The target is 8-oxo-dGTP diphosphatase from Gammaproteobacteria.

Target sequence: MISECVSFLLIQDEQVLLEKRADDKASDPSLIAIPGGHIEPGESQLDTLIRELKEELDVIPDSHHYLCSLYHPTNELQLIHYYVIPSWTGQIKSLEAETVFWHEMQSAPIDVAADVVAVSEYFRVYSSL

Starting nanobody, numbered sequentially along the chain: QVQLQESGGGLVQPGSSLRLSCAASGFLFDYYRMHWVRQAPGKGPEWVSSISLLGNSTNYATSVKGRFSISRDNPSKTLYLQMNSLRPEDSAVYYCAAQLLSKGSREKPPYNYRGQGTQVTVSS

Backbone model:
């Protein structure tokens, strides 16, 4: 079965917002990824995008731009739809992750393979504009 | 055929250094967060160190921080652990492990793959 997800690149001054997931320090450190989540039954990608931005970051997107969709092969095959969020209303909070932080895109310490490709795609499309 | 093959262990004196290697094949090494885990006789597994996909973020257990250094070379599909200032309590079988993170999961996934291990013995 394919698990569909939405993930969102909030962009500010060529930095991308990353999340550090909560962890059990006894066994393994926190993992770093671009924020996102599963599409729920009955949701469109846009429904998911708006819901997850509110749930994870407490913001409402002012605009959104589709970037790419990437398969991410895990034990459950994921299809992740990436959106660029260049502006938003609200102050970013970390409501689900341990913390969120801004990082330069080229050196981002990302732990999800598809996210690495999505950052490369953003750079390919936007750095020449 | 997935394989993780550790090497570089041995019997050394306290204060010595060793460099462990883990050669990976049969999977997309670059997609996996990599770990070193060790297990001493009669004890459970102990996480030692981890490294991000691109090798630009590293983490260490407090017991080894400042003495051990993890690195990876994605072109050669190889994970390393530089172990300095070795102590008798570092004696264990050292395993490399690979972990593929899913989008949207709240829980860390278990290790997808683990090697057979290499023995490190630190004794006078």

All structures and binding outcomes here are predictions from computer-built interfaces, not measurements.

## Round 1

Q: Do R33L, L101Y, K103T and S105T sacrifice binding strength?

A: Yes, predicted strength falls sharply, so the starting design remains the current lead. Binder R33 forms a salt bridge with target D111, while binder K103 lies against target C5, S7, G36 and I80 and pairs with D115. Neutral replacements cannot form either bridge, a plausible cost, though the variant has no reliable pose to inspect.

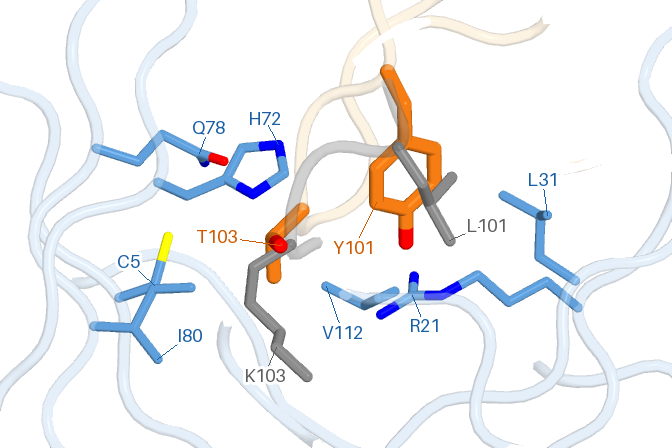
K103T and L101Y near target C5, L31 and I80, with old side chains gray, new ones orange and target residues blue. Here and below, any dashes link polar atoms that lie close in one sampled model; the text goes by what most predictions agree on, which may be fewer bonds.

## Round 2

Q: Does combining R33W, S50E and S105A raise, lower or preserve binding?

A: It lowers predicted binding greatly. The variant cannot be placed with confidence, so any explanation is inference. Tryptophan removes the charge that pairs with target D111, and glutamate may bring an unwelcome negative charge near target P29 and its acidic neighbour D28.

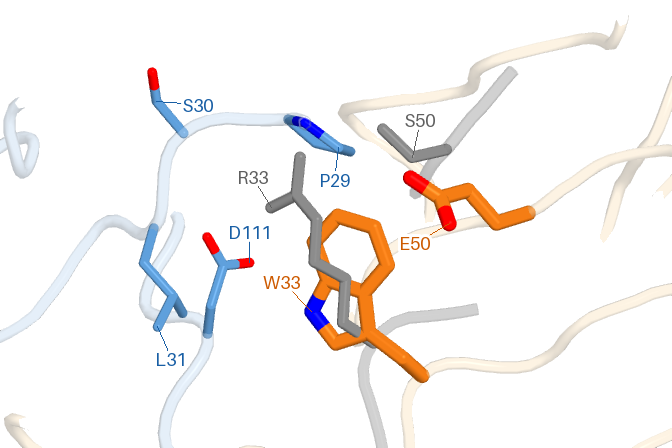
R33W and S50E with target P29, L31 and D111.

## Round 3

Q: With S52N, K103P, S105R and K108E, is the complex more or less stable?

A: Less stable, by prediction. Proline lacks the amine that binder K103 offers target D115. Glutamate cannot donate the hydrogen bonds that binder K108 makes to the target backbone at D28 and P29. Either could matter, but the new contacts are uncertain.

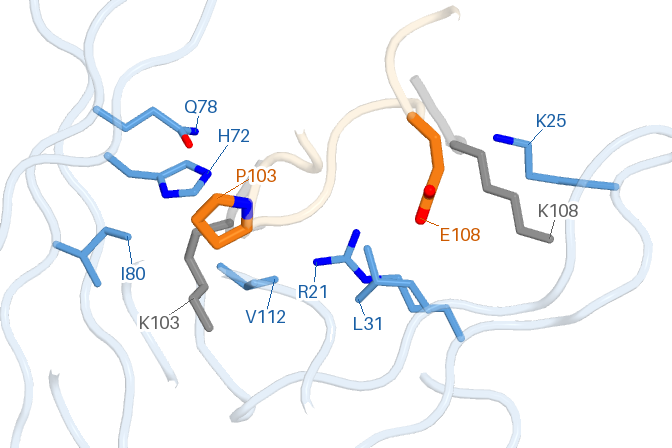
K103P and K108E with target K25, L31, Q78 and I80.

## Round 4

Q: Does the Y31H, H35R, L101N and P110E variant show enhanced affinity over the current lead?

A: Yes, predicted affinity is enhanced, and all four substitutions carry forward. In CDR1, R35 turns a hydrogen bond with target D28 into a salt bridge. In CDR3, N101 keeps contact with target L31 and H72 and trades packing on D111 for a hydrogen bond to its backbone. Binder H31 still rests on target A113, and binder E110 has no lasting partner. The new polar pairings may outweigh losses elsewhere, including the bridge from binder R106 to target E96.

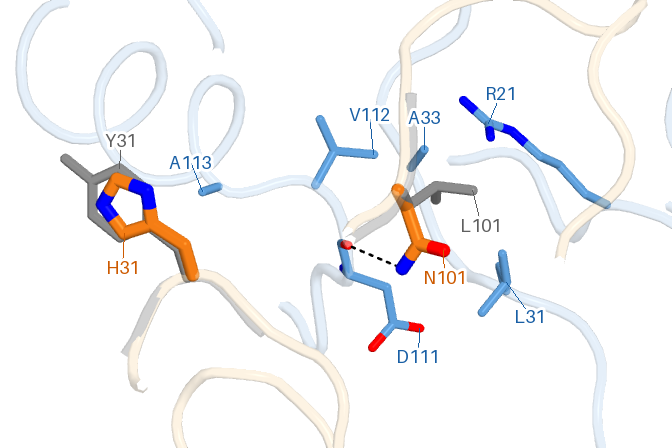
L101N and Y31H with target L31, D111 and A113.

## Round 5

Q: Which binds more strongly, the current lead or its S50Y, L54I and R106D variant?

A: The current lead is predicted to. Its small S50 hydrogen-bonds to target D28, whereas tyrosine leans on P29 instead. Isoleucine at binder position 54 gives up packing on target V116, and binder position 106 has no stable contact either way. The lost bond and packing may explain the decline.

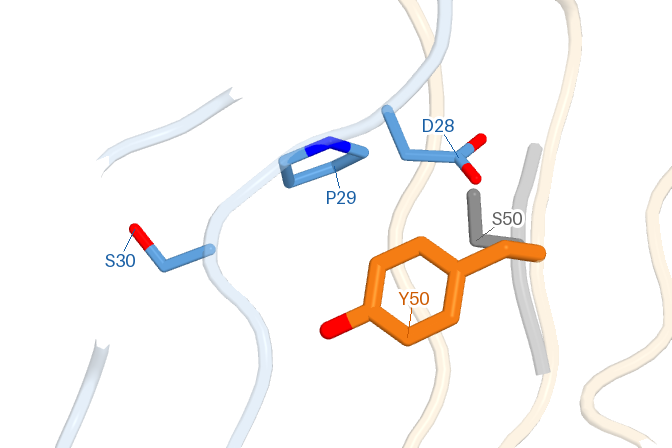
S50Y with target D28, P29 and S30.

## Round 6

Q: Do R35H, S52N, N101L and K103P sacrifice binding strength?

A: Yes, modelled strength drops. The salt bridges to target D28 and D115 from binder positions 35 and 103 disappear, and leucine drops the hydrogen bond to the target's D111 backbone. Binder N52 gains a bond to the backbone of target I110, apparently too little to compensate.

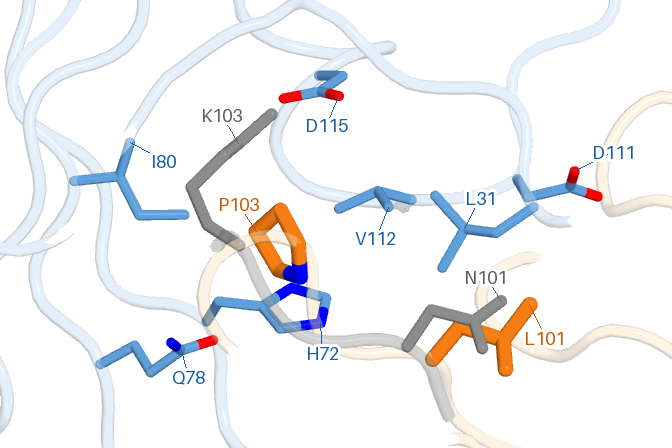
K103P and N101L with target L31, I80, D111 and D115.

## Round 7

Q: Does combining H31L, L100T and K103R raise, lower or preserve binding?

A: It lowers computed binding. Arginine keeps the bridge to target D115, but loses the hydrogen bond to the I34 backbone and sits near positively charged target R21. This suggests that placement of the charge matters. Binder L31 still contacts target A113, while binder T100 shifts from target P73 and T74 to H72, which may also contribute.

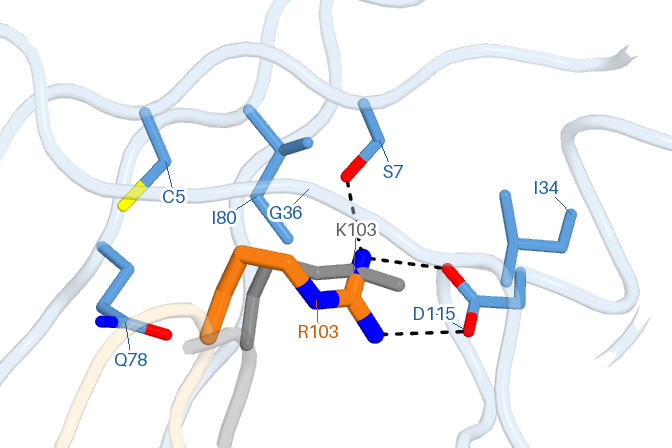
K103R with target S7, I34 and D115.

## Round 8

Q: With R35H, L100G, S102P and K103P, is the complex more or less stable?

A: Much less stable, in the prediction. Histidine loses hold of target D28, glycine only grazes target T74, and binder P103 retains some packing but none of lysine's polar bonds. Binder P102 keeps the backbone hydrogen bond to target R21. The combined losses probably account for the fall.

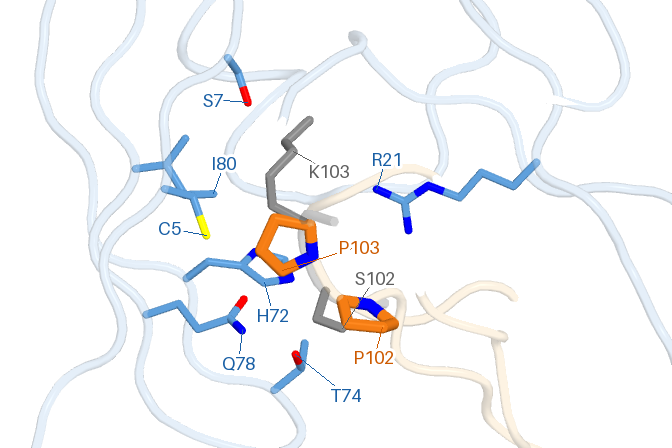
K103P and S102P with target C5, R21, T74 and I80.

## Round 9

Q: Does the L54S, N59E, N101Y and K108M variant show enhanced affinity over the current lead?

A: No, expected affinity is diminished. Tyrosine reaches target E19, R21, A33 and V112, but forfeits asparagine's bond to the target's D111 backbone. Serine loses target V116, and nearby CDR2 residues L53, N56 and S57 also shed contacts. The bulky ring's gains may be offset by this loosening of CDR2.

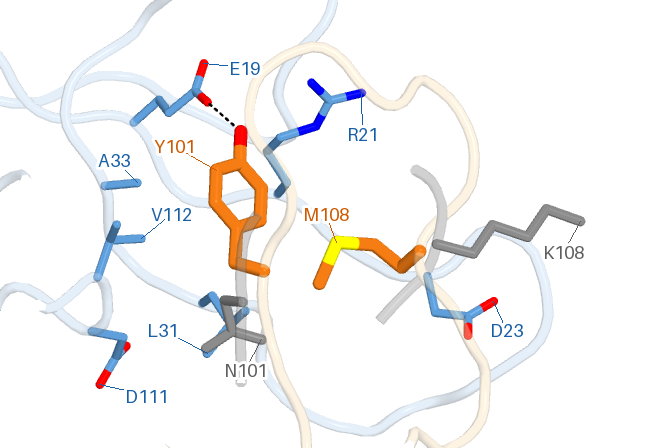
N101Y and K108M with target E19, R21, L31 and V112.

## Round 10

Q: Which binds more strongly, the current lead or its D30S, H31Y and S102P variant?

A: The variant is predicted to be stronger and becomes the current lead. Binder Y31 spans target P73 as well as A113, while binder S30 makes no persistent contact. Binder P102 keeps serine's contacts with target R21 and T74 and may stiffen CDR3. The unchanged binder E110 now settles against target T74 and N75, hydrogen-bonding to the latter's backbone. No single substitution can be credited.

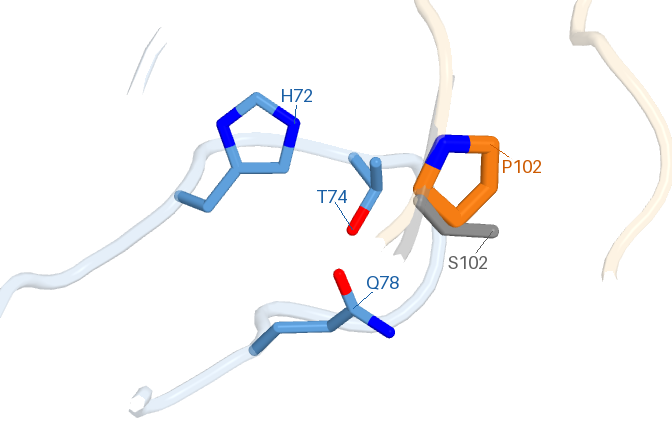
S102P with target H72, T74 and Q78.

## Round 11

Q: Do S57K, P102T, E107R and E110D sacrifice binding strength?

A: Yes, the predicted loss is large. Arginine loses the hydrogen bond from binder E107 to target H38, and aspartate, perhaps too short, lets go of target T74 and N75. Binder K57 and T102 keep their predecessors' contacts, although threonine may leave CDR3 more flexible.

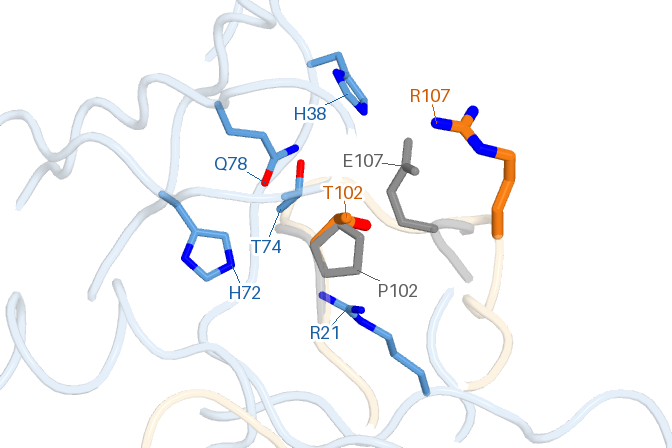
P102T and E107R with target R21, H38 and T74.

## Round 12

Q: Does combining R33L, R35N, S50K and S52Y raise, lower or preserve binding?

A: It lowers modelled binding steeply. In the current lead, R33 bridges target D28 and D111, and R35 also pairs with D28. All these bridges vanish. Binder K50 forms a new one to target D111 and binder Y52 covers target P109 through D111, but they seem poor compensation for the arginines.

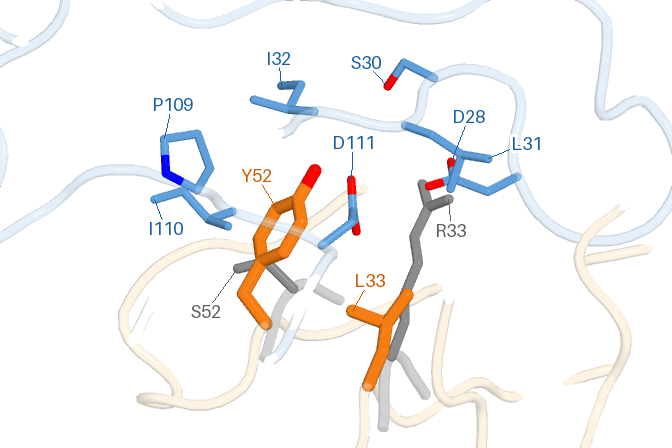
R33L and S52Y with target D28, P109 and D111.

## Round 13

Q: With R33I, L53S and S57E, is the complex more or less stable?

A: Far less stable, as computed, and no dependable pose emerges. Isoleucine cannot pair with target D28 or D111, and serine offers less surface than leucine to target D111 and A113. Glutamate, replacing a serine on target P109, might also be repelled by the nearby D111.

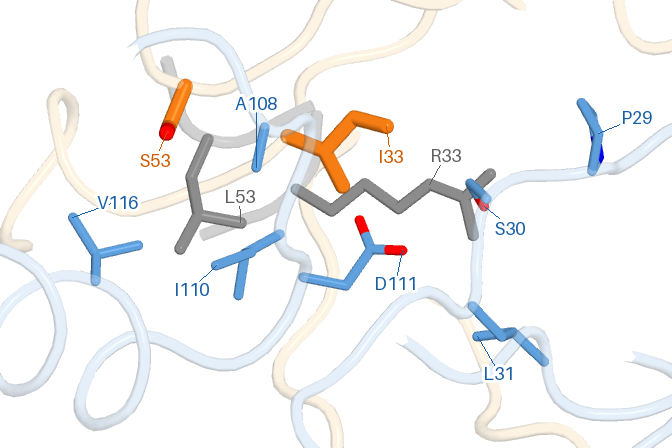
R33I and L53S with target P29, L31 and D111.

## Round 14

Q: Does the R33H, N56L, N101F and K103M variant show enhanced affinity over the current lead?

A: No, predicted affinity is greatly diminished. The bound geometry is uncertain, but the chemistry suggests why. Histidine is mostly neutral and methionine uncharged, so neither suits the target's aspartates. Leucine and phenylalanine side chains cannot reproduce the asparagines' hydrogen bonds to the target backbone at S107, A108 and D111.

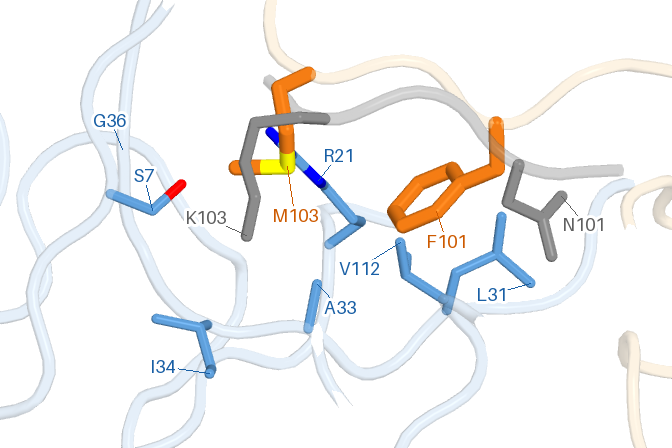
K103M and N101F with target S7, L31, I34 and V112.

## Round 15

Q: Which binds more strongly, the current lead or its S57G, L100I and K103F variant?

A: The current lead, according to the prediction. Phenylalanine packs broadly in lysine's pocket but loses the bridge to target D115 and the hydrogen bonds to S7 and I34, so filling the space seems insufficient. Glycine also withdraws from target P109, and isoleucine moves from target T74 to H72.

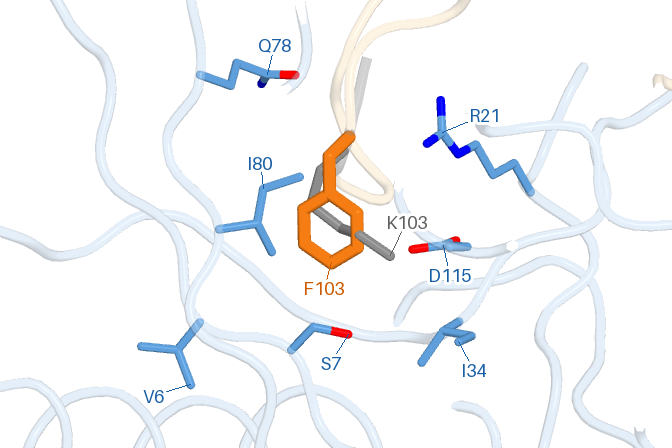
K103F with target V6, S7, I34, I80 and D115.

## Round 16

Q: Do R35K, S50T, N56P and P102L sacrifice binding strength?

A: Yes, much of the predicted strength is lost. Lysine preserves the bridge to target D28, but threonine loses the hydrogen bond to it. Proline gives up the bonds to target S107 and A108, and leucine shifts from target T74 to E76 and Q78. Binder R33 and N101 also lose their polar links to target D111, suggesting a wider disturbance.

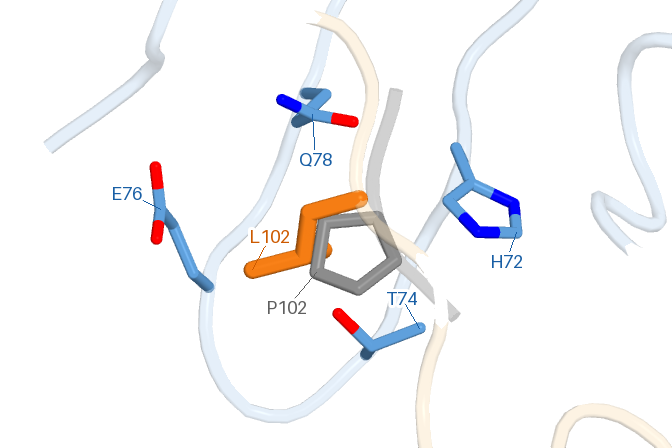
P102L with target T74, E76 and Q78.

## The final design

The best design is the lead from round 10, predicted to bind far better than the start, with moderate confidence in its modelled interface. It carries D30S, H35R, L101N, S102P and P110E, with position 31 back at tyrosine.

Final sequence: QVQLQESGGGLVQPGSSLRLSCAASGFLFSYYRMRWVRQAPGKGPEWVSSISLLGNSTNYATSVKGRFSISRDNPSKTLYLQMNSLRPEDSAVYYCAAQLNPKGSREKPEYNYRGQGTQVTVSS

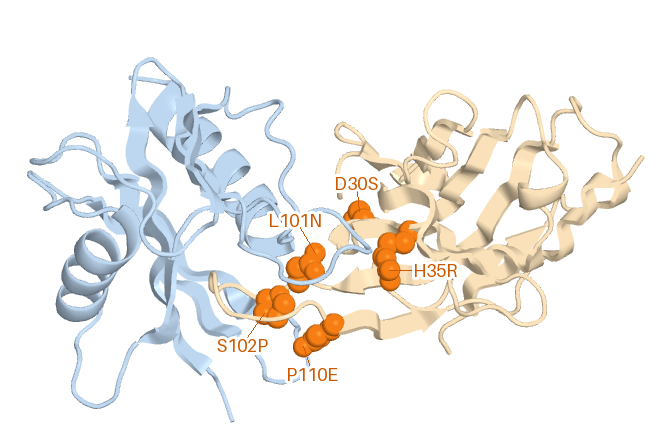
The final complex, with the target pale blue, the binder pale orange and side chains that differ from the start as orange spheres.

## What this target wants

The predictions favor well-placed positive charges facing the target's aspartates. Binder R33 spans target D28 and D111, while binder R35, W47 and a small S50 surround D28. Binder K103 suits the pocket holding target D115, where a slender chain can pack and its amine can form polar bonds.

Around these, the predictions favor asparagines at binder positions 56 and 101 to bond with the target backbone, and binder Y31 and L53 to cover target A113. In CDR3, the favored design sets L100 and P102 against target T74, with the long glutamates E107 and E110 reaching target H38 and N75.

Because substitutions always come in groups here, each preference is an inference. Still, every variant replacing binder R33, S50, N56 or K103 fares worse, even with arginine at 103. The predictions argue against changing these residues, and against trading their salt bridges and hydrogen bonds for bulk.